# A nanobody against the helical face of a bacterial GTPase

A lone tyrosine stood among the arginines and lysines of a helical patch on the target, a GTPase from Thermodesulfobacteriota. Its ring offered a surface for hydrophobic contact in otherwise positively charged surroundings.

Target sequence: MFKAILQEIVDQTPGATSIVLMGCDGIAVDSVFRQGTAAEETQAITVEFAAVVKELMHTTQLLSAGALKEVMVKCEQLTIVVEMLSEEYFVALLFDDEANIGKGRYLLRRDAHKLKKELE

Starting nanobody: QVQLQESGGGLVQPGGSLRLSCAASGDIFEIDYMGWYRQAPGHQRELVAVKFSDGDAYYTESVKGRFTISRDNARKMVYLQMNSLKPEDTAVYYCNAEILLRSSPSGDYYDYWGQGTQVTVSS

Modelled complex:
Amino acid sequence: MFKAILQEIVDQTPGATSIVLMGCDGIAVDSVFRQGTAAEETQAITVEFAAVVKELMHTTQLLSAGALKEVMVKCEQLTIVVEMLSEEYFVALLFDDEANIGKGRYLLRRDAHKLKKELE
Amino acid sequence: QVQLQESGGGLVQPGGSLRLSCAASGDIFEIDYMGWYRQAPGHQRELVAVKFSDGDAYYTESVKGRFTISRDNARKMVYLQMNSLKPEDTAVYYCNAEILLRSSPSGDYYDYWGQGTQVTVSS
Repeated sequence: MFKAILQEIVDQTPGATSIVLMGCDGIAVDSVFRQGTAAEETQAITVEFAAVVKELMHTTQLLSAGALKEVMVKCEQLTIVVEMLSEEYFVALLFDDEANIGKGRYLLRRDAHKLKKELE
Repeated sequence: QVQLQESGGGLVQPGGSLRLSCAASGDIFEIDYMGWYRQAPGHQRELVAVKFSDGDAYYTESVKGRFTISRDNARKMVYLQMNSLKPEDTAVYYCNAEILLRSSPSGDYYDYWGQGTQVTVSS
């Protein structure tokens, strides 16, 4: 169920290399990697990124800013867009080409409720 | 029940402009995004532009710089200003919105669609 939703998001988003449904504890629930993507390296990155997401969640609580909803990290060689599904889960969409970040952001929001439903 | 009502379609010469409008009404608690898809004969329906409640927008590449999407959250309206129209923009344009129903506040957002409005660009 997750795999099909994640696959569609990657397939519709040129420039996206992978998508990972992840627990904030660093445990991946499911993932899709585009052909030619180094899956082991990507998983290692997303595990490290889960710790960053937890720190951001903590900071937003200290600021009384409400729940963390979205994170974007733009680097010269990689962009990561994160959509929070709950206090426990998020989806990360990784790009090596920034041309379609907006489409990826849209698809994550469009499909977030489907992913939430499957987790609960 | 939720309704999306489009208006503003029509016939226009290449290089011309049209402004589409869409109003959402009914059992609405919250709208996440509102936007426009289009479908030409023999083609799949494709996303044109979308506007999020926080003000962010996405445009498909073929319309960037020519189309502008705007949104009035209080009135539950979305608009598409279409400038420099080309024959390939000819299609039925559908309003689309993802809506959380007032009658089901713990439920999920669902996609709703209008009936479509024809845009024809011909010389």

All structures and outcomes here were computed, and experiments might tell a different story. Residues are numbered sequentially along each chain, without an antibody numbering scheme. Each mutant was compared with the parent, meaning the best design up to that point.

At the start, the nanobody surrounded that tyrosine, Tyr106, with Tyr33 from CDR1, Val50 and Phe52 from CDR2, and the framework residues Tyr37 and Leu47.

## CDR1 and CDR2 near the target's Arg109

The first mutant changed aspartate 32 to glutamine and phenylalanine 52 to aspartate, and was expected to hurt binding severely. Asp32 had only grazed the target's Arg109, while Phe52 had rested against its Tyr106 and Arg109. The mutant could not be placed reliably. Losing the ring was a plausible cause, but the two replacements were not separated.

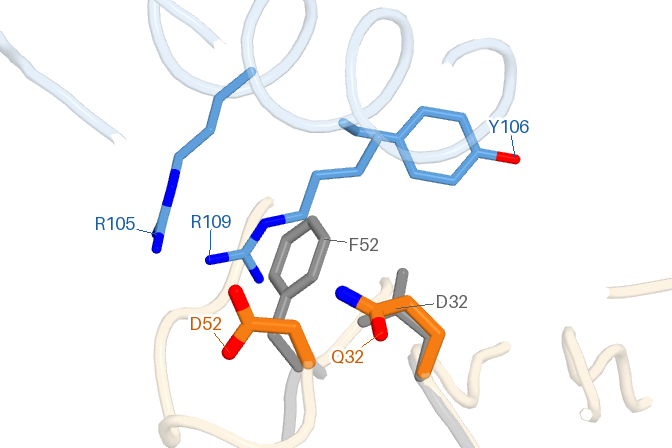
Phenylalanine 52 to aspartate and aspartate 32 to glutamine, overlaid on the parent's pose near Arg105, Tyr106 and Arg109, with old side chains gray, new ones orange and target residues blue. These views use one predicted model apiece and draw its polar contacts as dashes; only those that persist from model to model count as bonds in the text.

## The acidic residues of CDR3

Changing aspartate 108 to asparagine was expected to reduce affinity. Asp108 had no consistent target contact, yet its neutral counterpart left the binding position uncertain. The contacts did not explain this, though attraction to a positive surface can act at a distance.

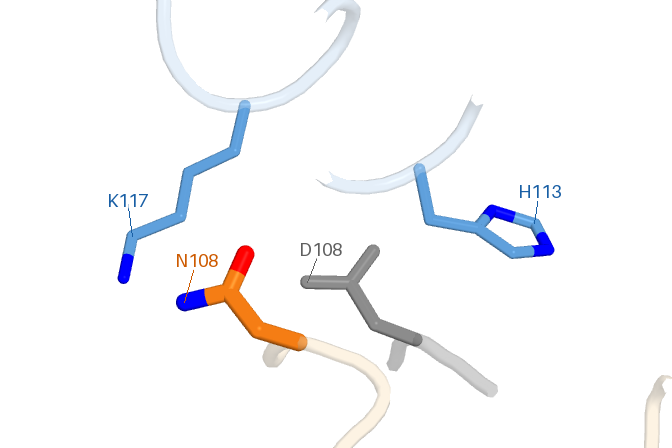
Aspartate 108 to asparagine, near the target's His113 and Lys117.

Aspartate 108 to glutamate, paired with aspartate 111 to phenylalanine, was also expected to hurt. Asp111 had lightly touched the target's Arg110, and no dependable arrangement emerged for the mutant. The pair lengthened one acid and removed another, and either could have mattered.

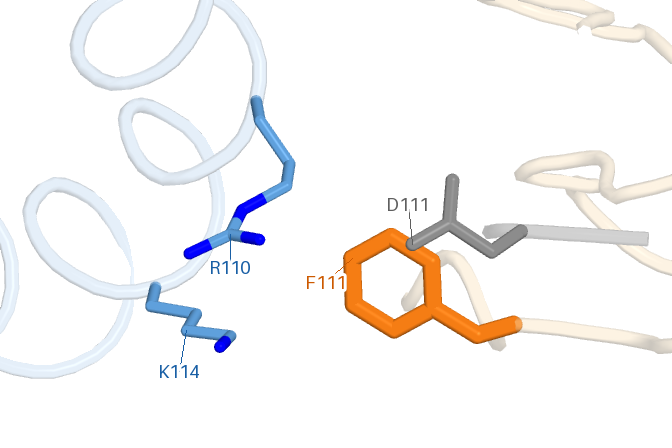
Aspartate 111 to phenylalanine, near the target's Arg110 and Lys114.

A large loss of affinity was expected from glutamate 98 to threonine. Glu98 had brushed the target's Arg109, Arg110 and His113, whereas the threonine mutant had no clear placement. A long acidic side chain probably suited this basic cluster better than a short neutral one.

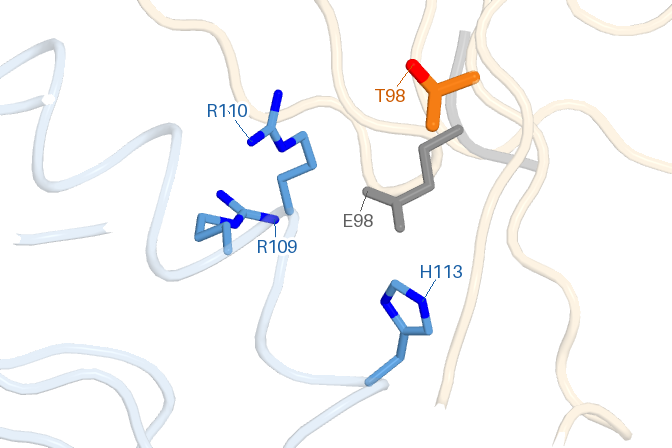
Glutamate 98 to threonine, with the target's Arg109, Arg110 and His113.

## CDR2 along Gly102 to Tyr106

Tyrosine 58 to glutamine was expected to hurt considerably. The ring had lain across the target's Gly102 and Lys103, and without it the complex became uncertain. Glycine leaves the helix backbone exposed, which may favor a flat partner.

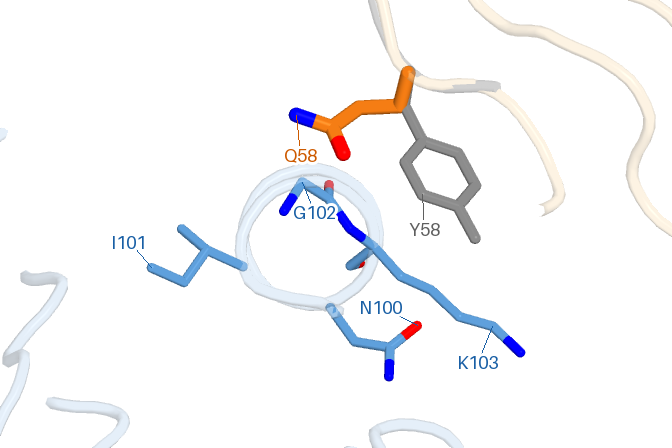
Tyrosine 58 to glutamine, overlaid on the parent's pose beside the target's Asn100, Ile101, Gly102 and Lys103.

With tyrosine 58 changed to leucine, affinity was again expected to fall sharply. No trustworthy arrangement replaced the contacts with the target's Gly102 and Lys103. Hydrophobicity alone apparently could not stand in for tyrosine's broad ring.

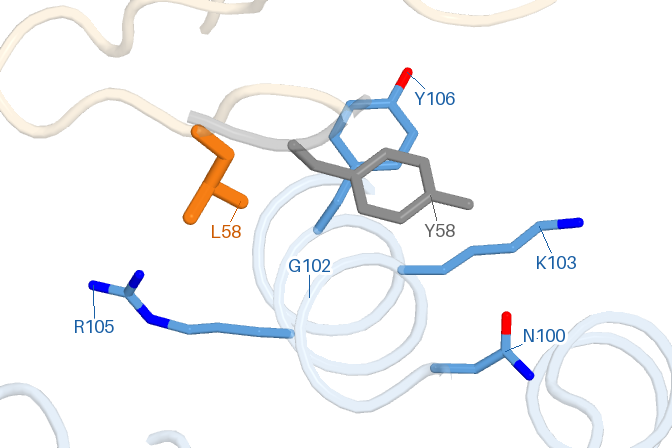
Tyrosine 58 to leucine, with the target's Gly102, Lys103 and Tyr106.

Aspartate 56 to tryptophan was expected to enhance affinity. Asp56 had formed a salt bridge with the target's Arg105, while tryptophan spread over Arg105, Tyr106 and Arg109. A large aromatic face can lie against both another ring and arginine's flat, charged end, which may have outweighed the lost bridge.

The nanobody also shifted. Its Asp32 gained a hydrogen bond to the target's His113, Glu98 settled against that histidine, and Tyr58 reached Tyr106. Meanwhile, Tyr33 left Tyr106 and Asp54 lost its bridge to Arg105. This mutant became the parent.

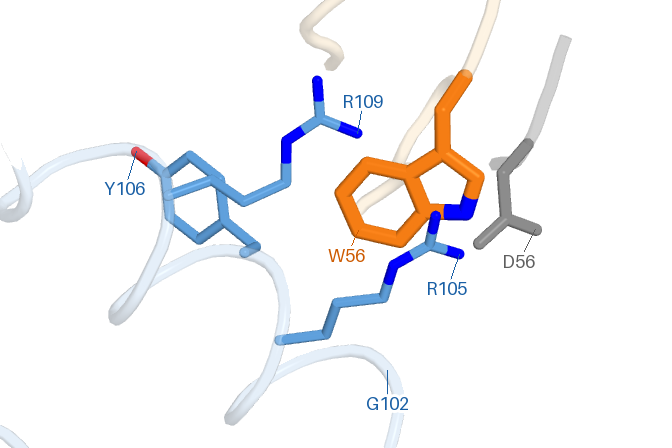
Aspartate 56 to tryptophan, with the target's Arg105, Tyr106 and Arg109.

## Around the target's Tyr106, His113 and Lys117

Together, valine 50 to isoleucine in CDR2 and tyrosine 110 to arginine in CDR3 were expected to help. Isoleucine kept valine's contact with the target's Tyr106 and may have filled the space better. The nanobody's Tyr110 had no regular partner, and the arginine sat near the target's Lys117, normally an unfavorable pairing. Contacts from Phe52 to Tyr106 and from Asp108 to Lys117 dropped out, though both appeared in later parents. The contacts did not account for the gain, and neither replacement could be credited alone. Both were carried forward.

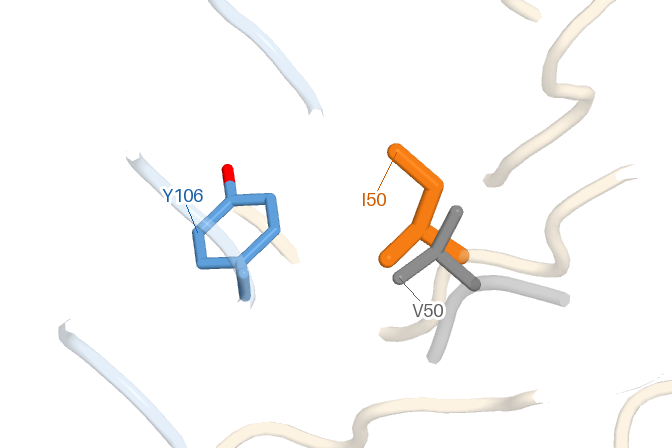
Valine 50 to isoleucine, beside the target's Tyr106.

Lengthening CDR1's aspartate 32 to glutamate was expected to enhance affinity. Glutamate still lay against the target's His113 but lacked aspartate's hydrogen bond, so the contacts gave no obvious explanation. The extra reach may have placed the charge better. Glu32 stayed in the parent.

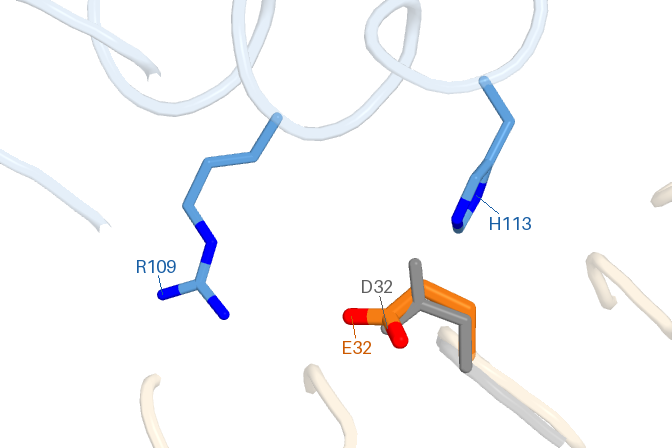
Aspartate 32 to glutamate, with the target's Arg109 and His113.

The mutant combining glutamate 32 to histidine with aspartate 108 to tryptophan was expected to bind much more weakly. In this parent, Glu32 touched the target's His113 and Asp108 bridged to its Lys117. Removing both acids left the placement unresolved, consistent with a need for negative charge, though their shares were unknown.

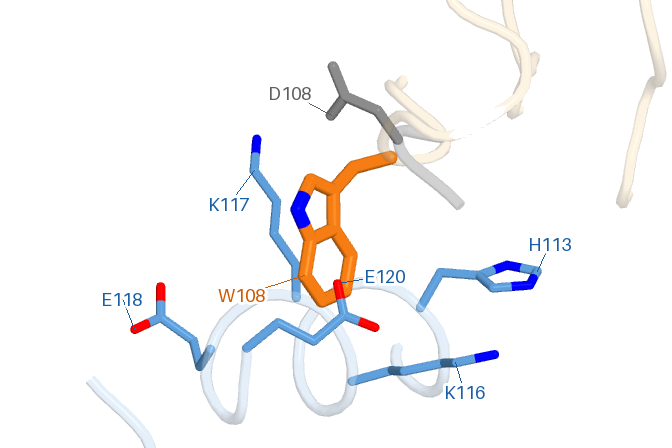
Aspartate 108 to tryptophan, overlaid on the parent's pose near the target's His113, Lys116 and Lys117.

Alanine 57 to proline, with the nanobody's arginine 110 returned to tyrosine, was expected to hurt badly. Ala57 in CDR2 had no lasting target contact, and the arginine had been close to the target's Lys117. The mutant's position was uncertain. Proline might have distorted the backbone between Trp56 and Tyr58, so this did not establish a need for arginine.

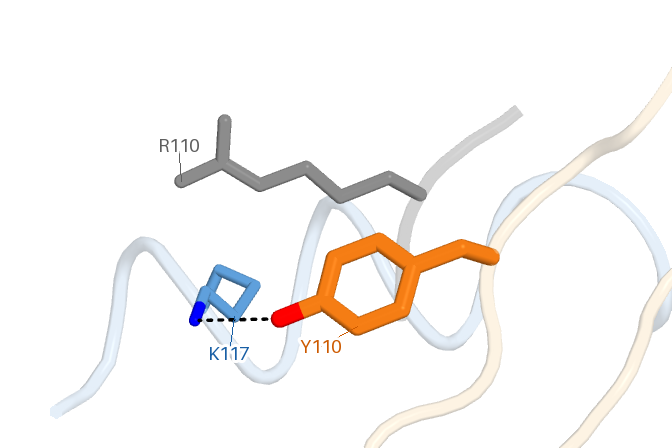
The nanobody's arginine 110 to tyrosine, near the target's Lys117.

## The rings of CDR2

Tyrosine 58 to asparagine was expected to reduce affinity greatly. Asparagine still reached the target's Tyr106 but no longer covered Gly102 and Lys103. The nanobody's Asp54 gained a salt bridge to the target's Lys69, while Glu98 lost His113, Asp111 lost its bridge to Lys114, and the nanobody's Arg110 moved away from Lys117. These distant changes suggested that Tyr58 helped orient the whole nanobody.

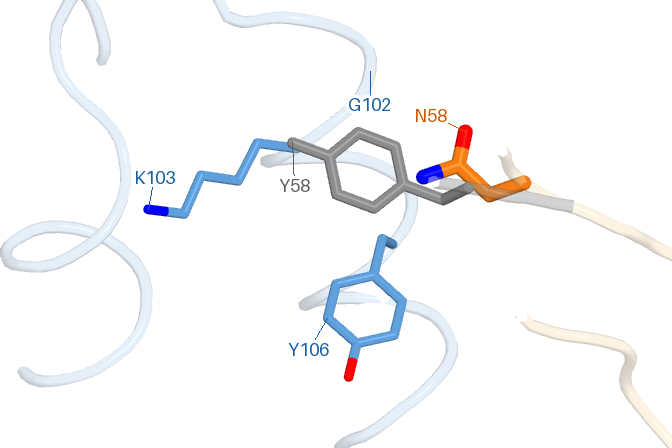
Tyrosine 58 to asparagine, with the target's Gly102, Lys103 and Tyr106.

Phenylalanine 52 to glutamine was expected to hurt markedly. With no ring against the target's Tyr106 and Arg109, the mutant could not be positioned with confidence. As with the earlier aspartate, a polar side chain seemed a poor substitute, and this time the replacement stood alone.

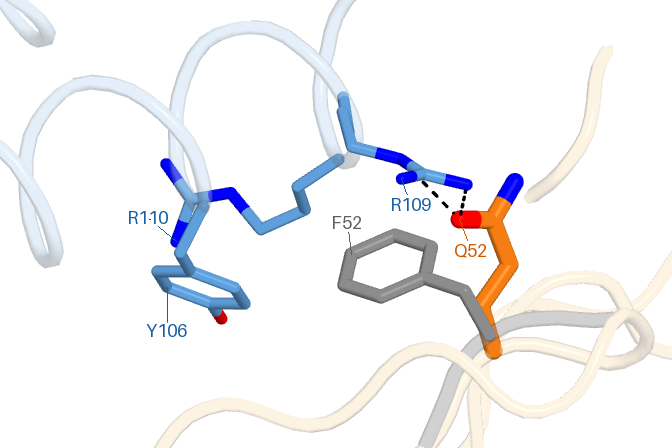
Phenylalanine 52 to glutamine, with the target's Tyr106, Arg109 and Arg110.

Reverting tryptophan 56 to aspartate was expected to cost a great deal of affinity. Aspartate formed salt bridges with the target's Arg105 and Arg109, and Glu32 also bridged to Arg109. However, tryptophan's broad contact disappeared, as did the hydrogen bond from the nanobody's Tyr37 to Tyr106. Exposed salt bridges compete with water and apparently could not make up for the lost packing.

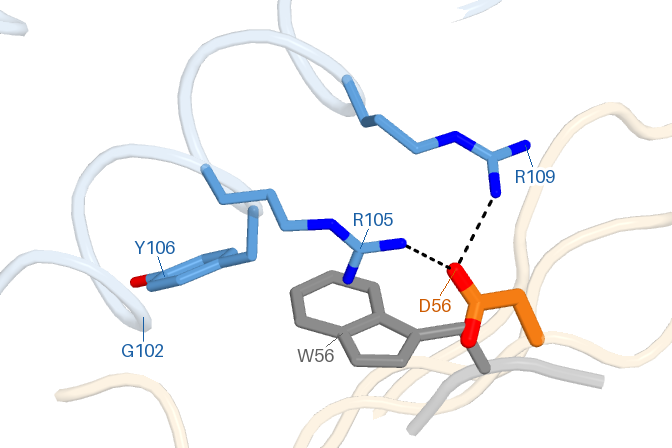
Tryptophan 56 to aspartate, with the target's Arg105, Tyr106 and Arg109.

## Across the helix, from Gly102 to Lys117

Glutamate 32 to glutamine was expected to reduce affinity steeply. Glutamate had rested against the target's His113, whereas its similarly sized amide gave no reliable complex. Since aspartate had also been workable here, negative charge was the likely requirement.

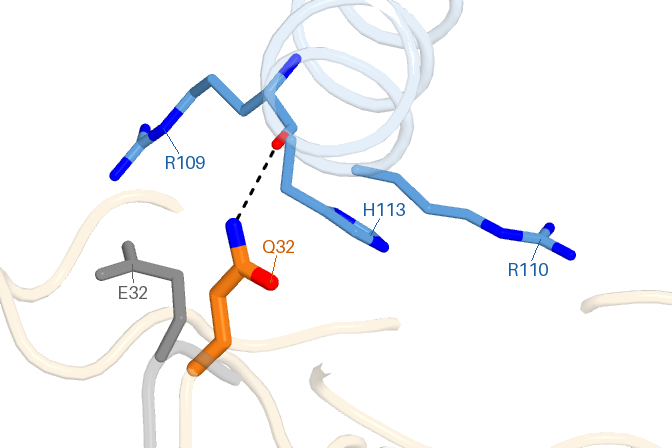
Glutamate 32 to glutamine, with the target's Arg109, Arg110 and His113.

Tyrosine 58 to isoleucine, alongside tyrosine 109 to phenylalanine in CDR3, was expected to hurt substantially. Tyr58 had covered the target's Gly102, Lys103 and Tyr106, and the nanobody's Tyr109 had touched His113. The mutant's placement was unclear. The result matched the other losses of Tyr58, but left the role of Tyr109's hydroxyl open.

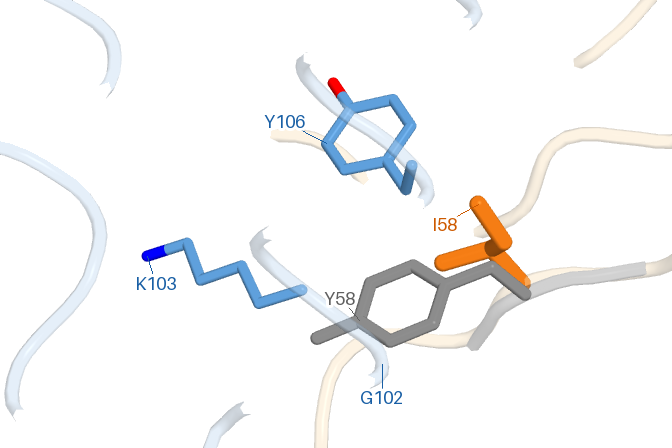
Tyrosine 58 to isoleucine, overlaid on the parent's pose beside the target's Gly102, Lys103 and Tyr106.

Changing the nanobody's tyrosine 33 to aspartate and arginine 110 to aspartate was expected to lower affinity drastically. Tyr33 had leaned on the target's Arg110, and the nanobody's arginine had sat near Lys117. Neither new acid found a steady partner. Asp108 gained packing against Lys117, but Glu32 lost His113 and Asp111 lost its bridge to Lys114. Whichever replacement was responsible, adding negative charge was not enough.

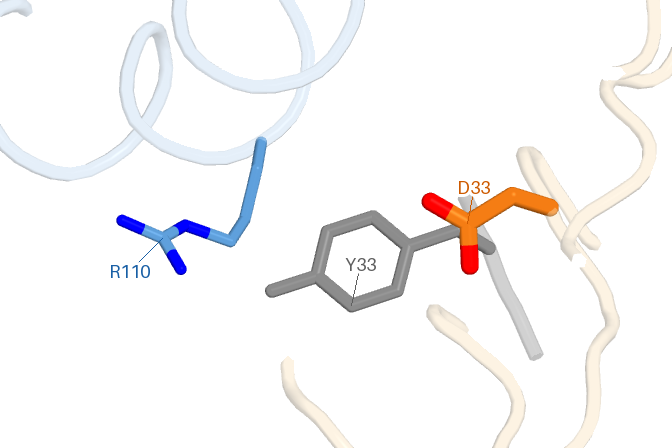
Tyrosine 33 to aspartate, beside the target's Arg110.

Tryptophan 56 to tyrosine was expected to hurt. Tyrosine kept contact with the target's Arg105 and Tyr106 and added a hydrogen bond to the Gly102 backbone. It lost Arg109, which bridged to the nanobody's Glu32 instead. The penalty was milder than with aspartate, suggesting that an aromatic ring suited this position and a larger one suited it better.

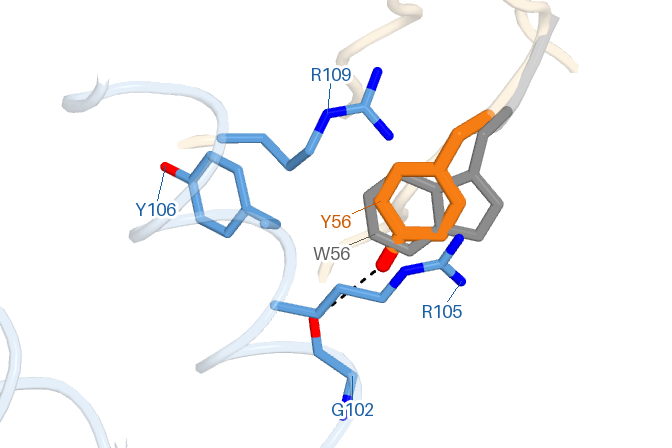
Tryptophan 56 to tyrosine, with the target's Gly102, Arg105, Tyr106 and Arg109.

## The whole interface

The best design carried aspartate 32 to glutamate, valine 50 to isoleucine, aspartate 56 to tryptophan and tyrosine 110 to arginine. It was expected to bind far better than the starting nanobody, and its interface was predicted with confidence.

Final nanobody: QVQLQESGGGLVQPGGSLRLSCAASGDIFEIEYMGWYRQAPGHQRELVAIKFSDGWAYYTESVKGRFTISRDNARKMVYLQMNSLKPEDTAVYYCNAEILLRSSPSGDYRDYWGQGTQVTVSS

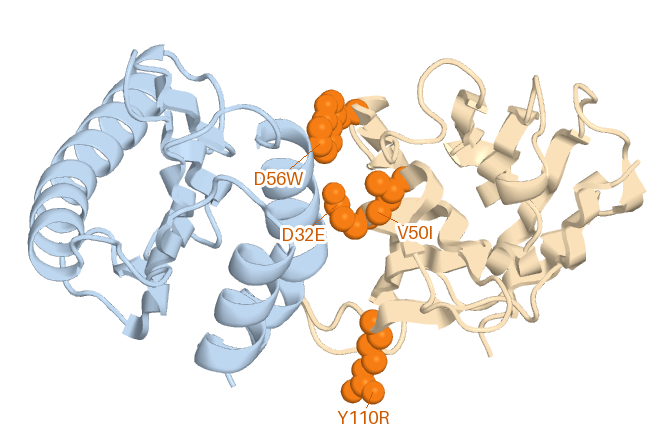
The final complex, with the target pale blue, the nanobody pale orange and side chains that differ from the start as orange spheres.

The predictions favored an aromatic core in the nanobody: Phe52 against the target's Tyr106 and Arg109, Trp56 across Arg105, Tyr106 and Arg109, and Tyr58 over Gly102, Lys103 and Tyr106. The nanobody's Leu47, Ile50 and hydrogen-bonding Tyr37 completed the enclosure of Tyr106, while Tyr33 met the target's Arg110.

Farther along the helix, they favored acids: Glu32 and Glu98 at the target's His113, Asp108 at Lys117 and, on less direct evidence, Asp111 at Lys114. They argued against neutralizing these acids, shrinking the CDR2 rings, or trading a well-placed ring for a charge simply because the target was positive.